Side-chain swaps in a minibinder against a hydrogenase maturation protease

The target was a bacterial hydrogenase maturation protease, represented by this sequence, which may cover only one domain: MIPVSVVRPTCCESILTDLLIVGVGNLLMGDDGAGLRVIERLRGEILPEGVRLEDAGLCGLGLLDIWRGHRKVWLIDAVNVAGGCPGEVRWLPAQAVPRVERFDAHGGLEAVLTLAAELGELPEELELLAIVPEQVAPGQRLSAACARAVEAAVGMVLERLA

Its binding site was a largely nonpolar patch formed by two helical stretches and the loops around them, with charged side chains along the rim. The starting design was a helical minibinder of 71 residues: MEYSKHQKKAIIRAFKKAEKGDDEEIKKVYKVLKELYEEFVEEMEDVDSEDAEEVKEYMENLIEFLEEKLQ

Computed backbone of the complex, before any changes:
Amino acid sequence: MIPVSVVRPTCCESILTDLLIVGVGNLLMGDDGAGLRVIERLRGEILPEGVRLEDAGLCGLGLLDIWRGHRKVWLIDAVNVAGGCPGEVRWLPAQAVPRVERFDAHGGLEAVLTLAAELGELPEELELLAIVPEQVAPGQRLSAACARAVEAAVGMVLERLA
Amino acid sequence: MEYSKHQKKAIIRAFKKAEKGDDEEIKKVYKVLKELYEEFVEEMEDVDSEDAEEVKEYMENLIEFLEEKLQ
């Protein structure tokens, strides 16, 4: 008698993708576009299989739909970090988001994450790559500090994917 | 951009989740949603877009639903 192998059901959410990298911000507000610039730069790189890039812009609440089904999510955003210097780039856990300051109220990343937590919609692994802005003001150009930070952030993403 | 599509889908999912919540869960969702709604309306003040108006209506419907549940 040949034993019947037990096929484990796969979790639909966990098989959709391994990692989603999402840029958030406003390209029309100077350094507030830094996260989106990192996504733009990463599209020119060769990435491991199972990595998706998304330009979420000012998606706000729509972030919950964008990241749905992804086990790991890395957000890239221009945010003030206590004691941070303009142009610094740091990996922060999702729990640190309420403790960072934001320049504007583009749907509030803190509020979106709070809602996701209340709805049980947070990804299993959620991290923030924070870029400390120098100037958030009307305009499409990055400050010199944040232009360098975008390149550093690209390097940090690629290093972590390796 | 397809921002309105993602926002509408997220609102629909929030509706479905809120239907199953107890009063404390609904209160927390309601408070955060009101904050997001106020910020959305302010950001879209100068935007004349059918997509923006649809998202606004979706958020208003969810807010009204939650207010009824809390009564």

At the outset, helix 1 of the binder ran past target L61 and D65 toward E121, while helix 2 lay against target A111, T114 and L115. Each candidate was made from the best design up to that point, called the working design, and was compared with it. All structures and outcomes described here were computed, and none was tested by experiment.

1. The I11F variant was predicted to associate with the target far less readily than the working design. In helix 1 of the binder, I11 had rested against target L61, but with phenylalanine there the binder could not be placed reliably on the target. Both side chains are hydrophobic, so the likely difficulty was shape: a broad, rigid ring may not fit where an aliphatic chain meets a leucine. The swap was discarded.

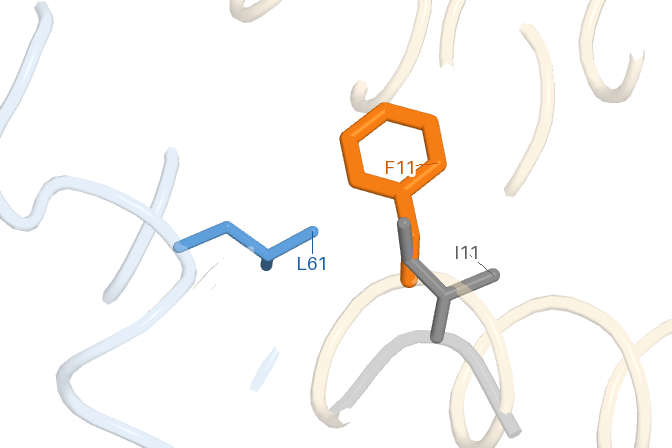
The I11F swap beside target L61, with the old side chain in gray, the new one in orange and target residues in blue. Only one of the repeated predictions is pictured each time, with dashes for its possible hydrogen bonds; the text goes by what most predictions agree on, which may be fewer bonds.

2. The A10I variant was predicted to bind much less tightly than the working design. The methyl group of binder A10, also in helix 1, had touched target L61, and the variant had no dependable bound arrangement. Isoleucine adds three carbons to alanine, which was probably more than this closely fitted position could hold. A10 stayed.

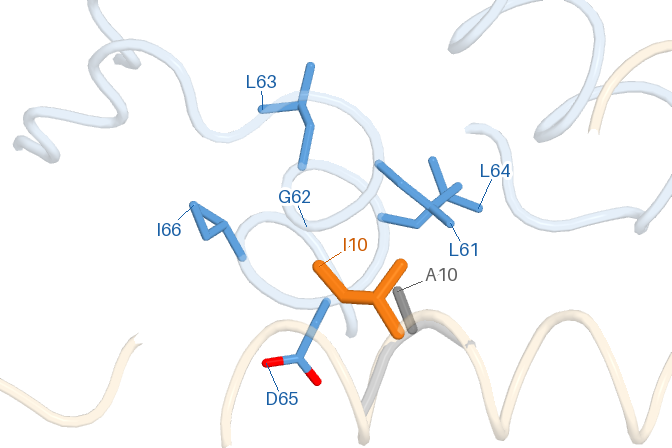
The A10I variant laid onto the earlier design's pose, near target L61, L64 and D65.

3. The binder with Y3A, V29E and L33F was expected to bind less avidly than the working design. Binder Y3, at the start of helix 1, had lain against target G57 and C59. In helix 2, V29 had met target L115, and L33 had only grazed target L61. The swaps removed an aromatic ring, put a charge where a nonpolar contact had been and enlarged a leucine. Because they came together and left the binder's placement uncertain, none could be singled out, and all were dropped.

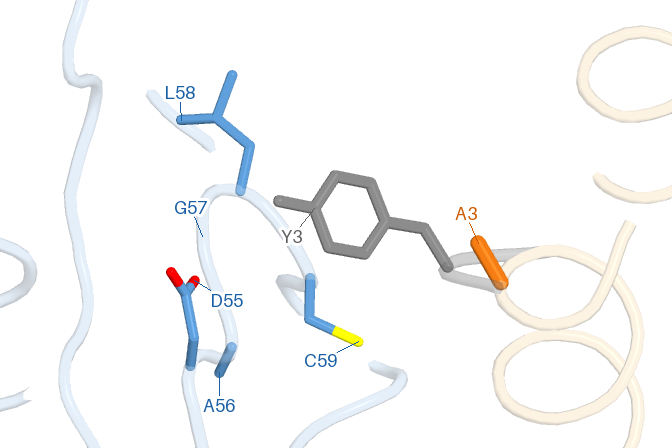
Y3A, with the variant laid onto the earlier design's pose, near target residues D55 to C59.

4. With K9R, A10V and E38A made, the binder was predicted to bind the target far better. Binder K9 had merely leaned on target D65, whereas R9 also formed a salt bridge with it, a pairing well suited to arginine's broad guanidinium group. V10 kept the alanine's contact with target L61 and reached L64 and D65 as well, suggesting that valine filled a space too small for isoleucine. Position 38, in helix 2, had no lasting target contact before or after.

Elsewhere, binder Q7 gained contact with target L61, R13 formed a salt bridge with D65, and E39 met G107. Binder K17 lost its contact and salt bridge with target E121, and V29 left L115. The helix 1 swaps offered the most plausible explanation, although none of the three was tested alone. All three entered the working design.

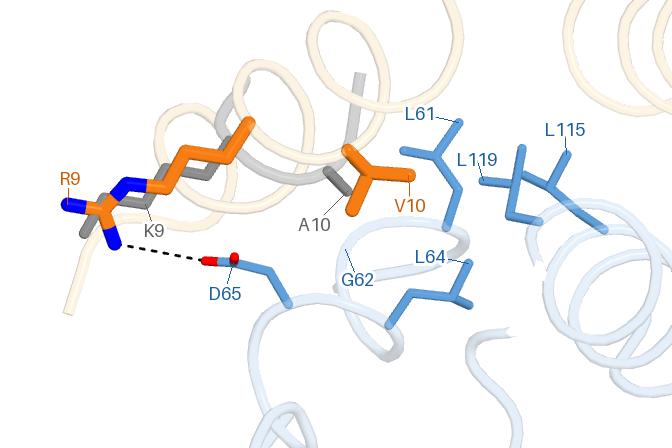
The A10V and K9R swaps among target residues including L61, L64 and D65.

5. The D46F variant was predicted to associate more readily than the working design. Neither the aspartate nor the phenylalanine, at the end of binder helix 2, held a steady contact with the target in this comparison. Binder Y3 gained a hydrogen bond to the backbone of target A56, while E39 lost contact with G107. Exchanging a charge for a hydrophobic ring may have changed how the helix end settled, but the contacts did not clearly explain the gain. F46 was carried forward.

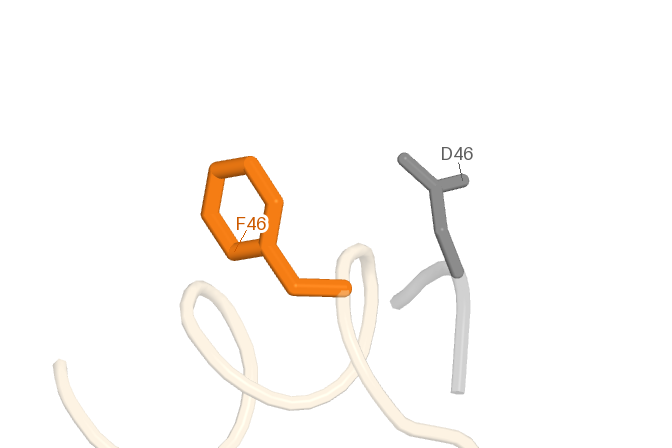
The D46F swap, with the old binder laid onto the new pose and no target residue near enough to be drawn.

6. The V32N variant was predicted to bind far less tightly than the working design. Binder V32, in helix 2, had nestled against target A111, T114 and L115, and with asparagine no trustworthy complex emerged. The two residues are similar in size, but an amide needs hydrogen-bond partners, which this mostly nonpolar surface was unlikely to supply. V32 was retained.

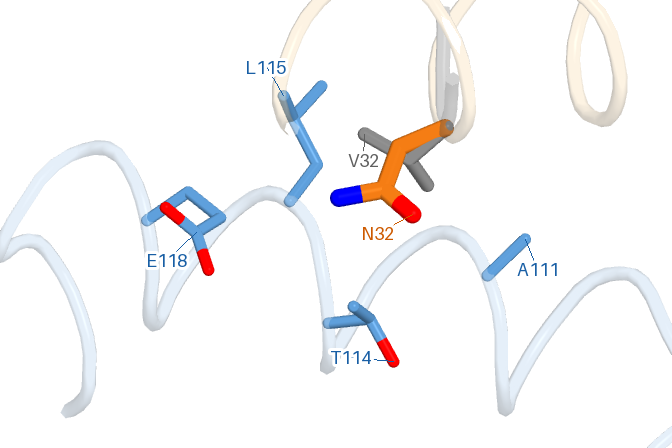
The V32N swap facing target A111, T114, L115 and E118.

7. The binder with V10F, R13Y and K17V was expected to bind much less avidly than the working design. Along binder helix 1, V10 had fitted against target L61, L64 and D65, R13 had formed salt bridges with D65 and E121, and K17 had touched L119. The variant's position on the target was unresolved. Crowding at position 10 would agree with the isoleucine result, but the loss of charge at 13 or the shorter side chain at 17 could also have mattered. The set was rejected.

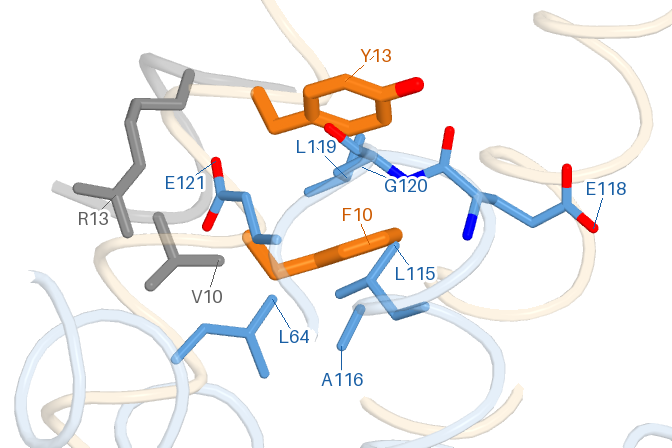
V10F and R13Y, with the variant laid onto the earlier design's pose, near target L64, L115, L119 and E121.

8. Once V47I was made, the binder was predicted to bind the target better. V47, in the binder loop after helix 2, had made no regular target contact, while the longer isoleucine just reached target L58. Binder Y3 moved its hydrogen bond from the backbone of target A56 to that of L58 and ceased to rest on A56 and C59. Binder Q7 gained contact with target G62, and I11 with L61. So light a touch from I47 seemed unlikely to be the whole explanation, and a small reseating of helix 1 may have contributed. I47 joined the working design.

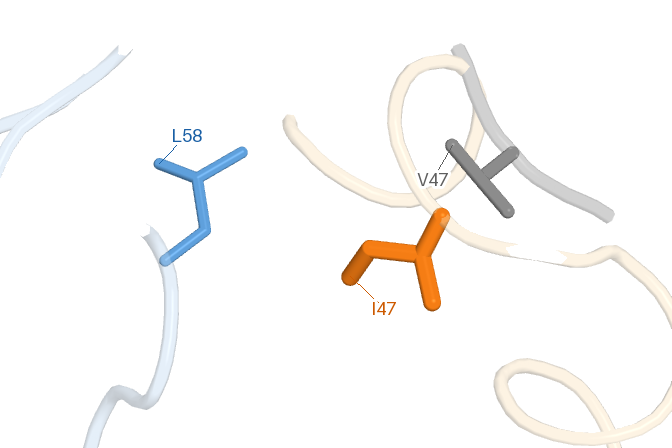
The V47I swap beside target L58.

9. The variant carrying Y3A, E35A and E43N was predicted to associate about as readily as the working design. Binder A3 gave up the tyrosine's hydrogen bond to the backbone of target L58, and Q7 lost contact with G62. In helix 2, E35 had rested on target A111, whereas A35 only brushed F103, A105 and A111. N43 made fuller contact with target L58 than E43 had. Either these contacts mattered little or the gains and losses cancelled, and in this setting the tyrosine appeared dispensable. The working design was unchanged.

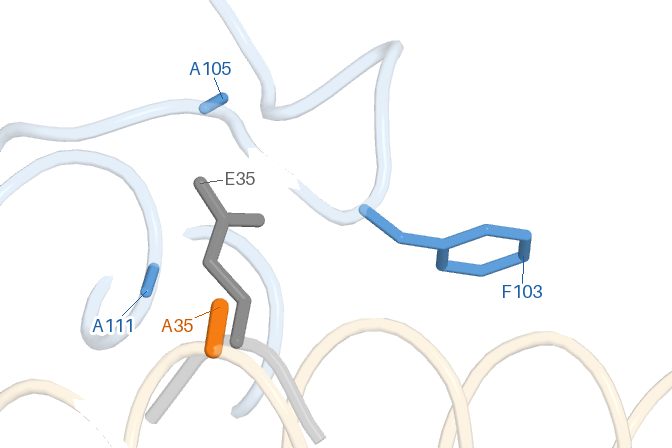
The E35A swap near target F103, A105 and A111.

10. The I12A variant was predicted to bind about as tightly as the working design. Although position 12 lies in binder helix 1 between the contacting residues I11 and R13, neither side chain there engaged the target steadily. Successive residues in a helix point about 100 degrees apart, so neighbors can have very different roles. The swap offered no advantage and was not kept.

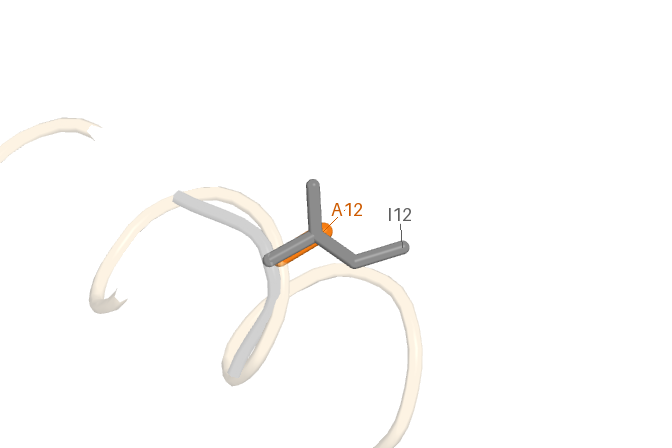
The I12A swap, with no target residue close enough to be drawn.

11. The binder with R13H was expected to bind less avidly than the working design. Binder R13 had bridged target D65 and E121 and lain against R68, despite sharing its positive charge. Histidine, shorter and mostly neutral, lost those salt bridges and only skimmed R68 and E121. Binder E39 also lost a hydrogen bond to the backbone of target G108. The attraction to the acidic residues apparently outweighed any repulsion from R68, and R13 stayed.

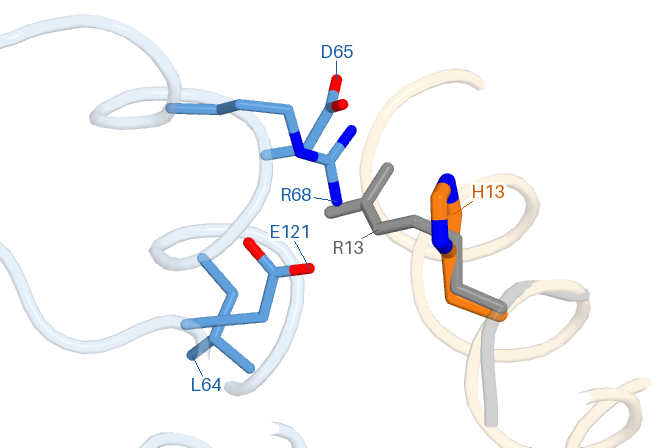
The R13H swap among target L64, D65, R68 and E121.

12. With K8M, E35A and E43N made, the binder was predicted to bind far worse. Binder K8, in helix 1, had no persistent target contact, while E35 had touched target A111 and E43 had grazed L58. No reliable bound structure was obtained. The two helix 2 swaps had been tolerated alongside Y3A in candidate 9, which cast suspicion on K8M or on this particular combination. The contacts gave no reason for so large a loss, and the swaps were discarded.

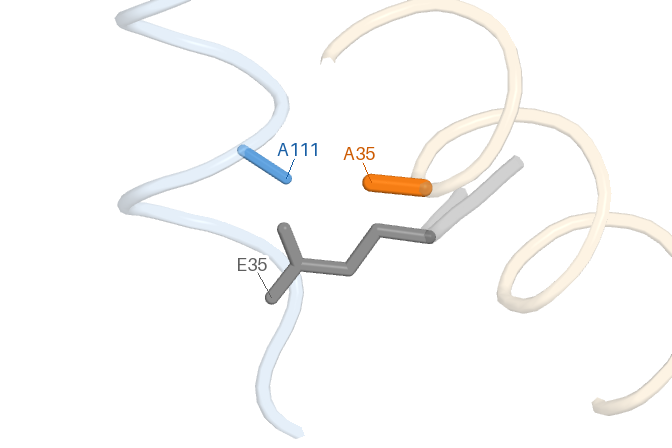
E35A beside target A111, with the variant laid onto the earlier design's pose.

13. The E43N variant was predicted to associate as readily as the working design, or nearly so. As in candidate 9, the shorter, uncharged asparagine in binder helix 2 settled against target L58, which the glutamate had scarcely reached. Binder E39 also gained contact with target G107. The added contact brought no clear benefit, suggesting that this position accepted either polar residue. E43 remained.

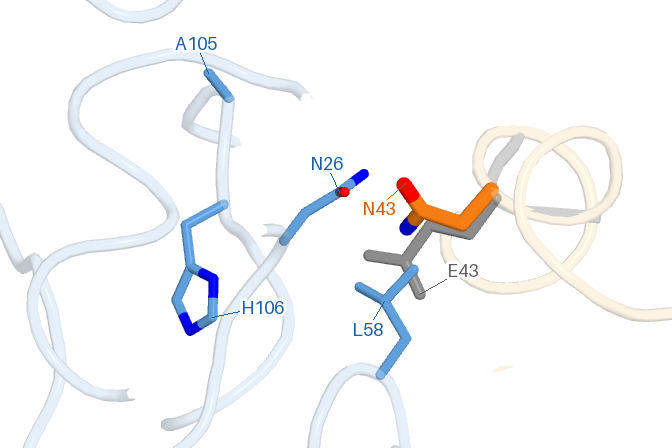
The E43N swap near target N26, L58, A105 and H106.

14. The M59E variant was predicted to bind much less tightly than the working design. Binder M59 had reached from helix 3 to target L61, the leucine also contacted from helices 1 and 2. With glutamate, the binder's placement became uncertain. Burying a carboxylate in this hydrophobic cluster would be costly, and might also disturb the binder's own core. The methionine was kept.

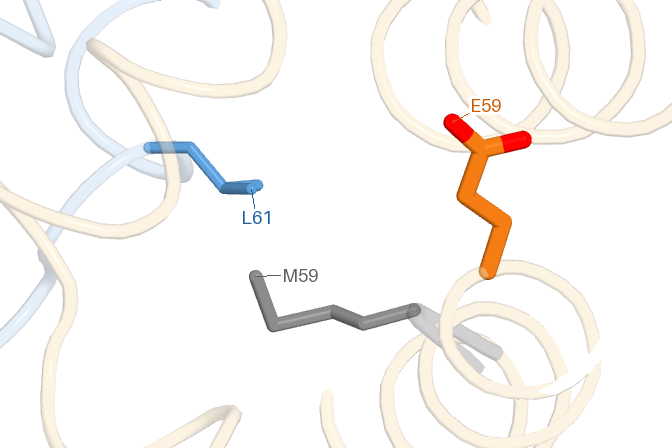
M59E beside target L61, with the variant laid onto the earlier design's pose.

15. The binder with R9M was expected to bind far less avidly than the working design. Methionine still lay against target D65 but could not form the arginine's salt bridge, and binder E39 lost its hydrogen bond to the backbone of target G108. Since the side chain kept its contact while losing its charge, the charge pairing was probably what made R9 valuable. This supported a role for K9R in candidate 4, and R9 was retained.

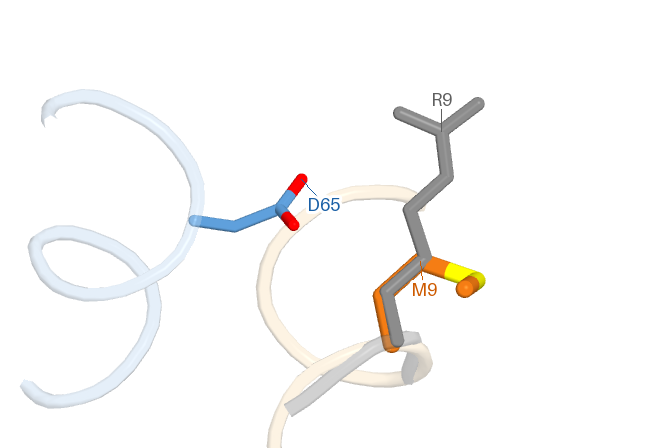
The R9M swap beside target D65.

16. When Y3I, R13H and E39T were made, the binder was predicted to bind far worse. Binder Y3 and E39 had hydrogen-bonded to the backbone at target L58 and G108, respectively, and R13 had paired with D65 and E121. The variant could not be positioned with confidence. R13H alone had caused a smaller decline, so one or both of the other swaps probably added to it, although their shares could not be separated. None was adopted.

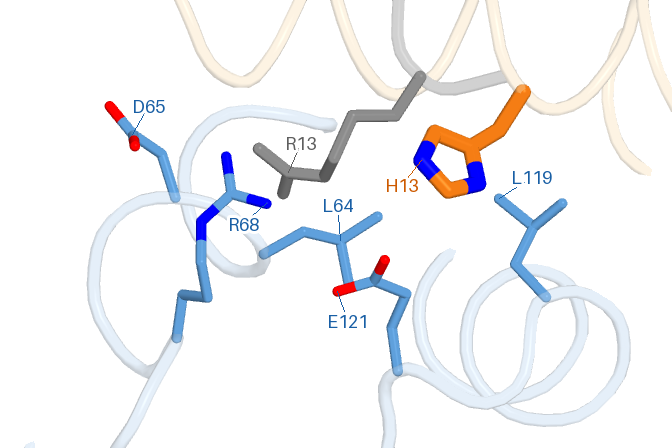
The R13H swap of this candidate near target D65, R68, L119 and E121.

17. The A14H variant was predicted to associate much less readily than the working design. Binder A14, in helix 1, had sat against target L119, and the histidine variant had no well-defined place on the target. A bulky, polar ring probably could not fit where a methyl group had met the leucine. A14 stayed.

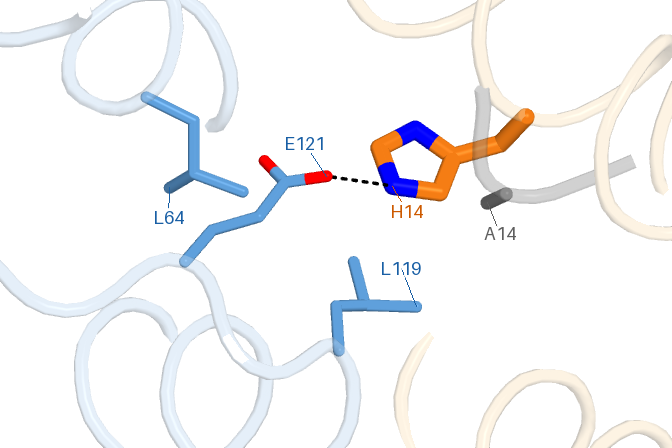
The A14H swap near target L64, L119 and E121.

The best design overall was candidate 8, which carried K9R, A10V, E38A, D46F and V47I. It was predicted to bind far better than the starting design, through a confidently modelled interface. In this complex, binder F46 lay against target N26, L28, M29 and L58, a largely nonpolar loop surface suited to its ring, although those contacts had not been steady when it was introduced.

Its sequence was: MEYSKHQKRVIIRAFKKAEKGDDEEIKKVYKVLKELYAEFVEEMEFIDSEDAEEVKEYMENLIEFLEEKLQ

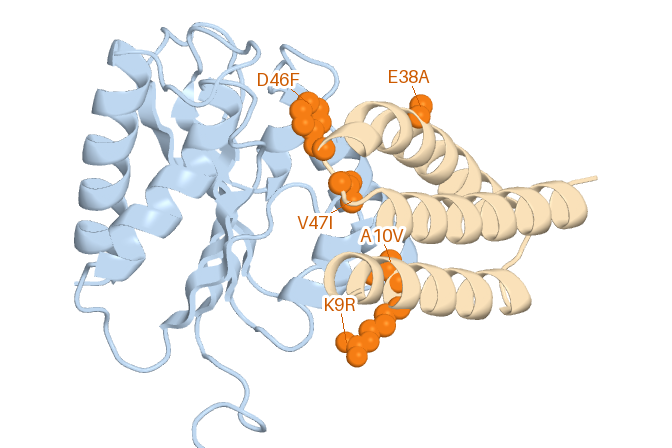
The whole final complex, with the target in pale blue, the binder in pale orange and the side chains that differ from the start as orange spheres.

For this target, the predictions favored a closely fitted hydrophobic center. Target L61 was best served by binder V10, I11, L36 and M59, the surface around A111 and L115 by a nonpolar residue such as V32, and L119 by the small A14. At the rim they favored long, positively charged side chains, with R9 paired to target D65 and R13 to both D65 and E121. Near target L58 they favored hydrophobic residues at binder positions 46 and 47, for less certain reasons. Binder positions 12 and 43 each tolerated a swap, as did 3 and 35 in one combination. The predictions argued against anything larger than valine at 10, rings at 11 or 14, a polar amide at 32, a negative charge at 59, and the loss of positive charge at 9 or 13.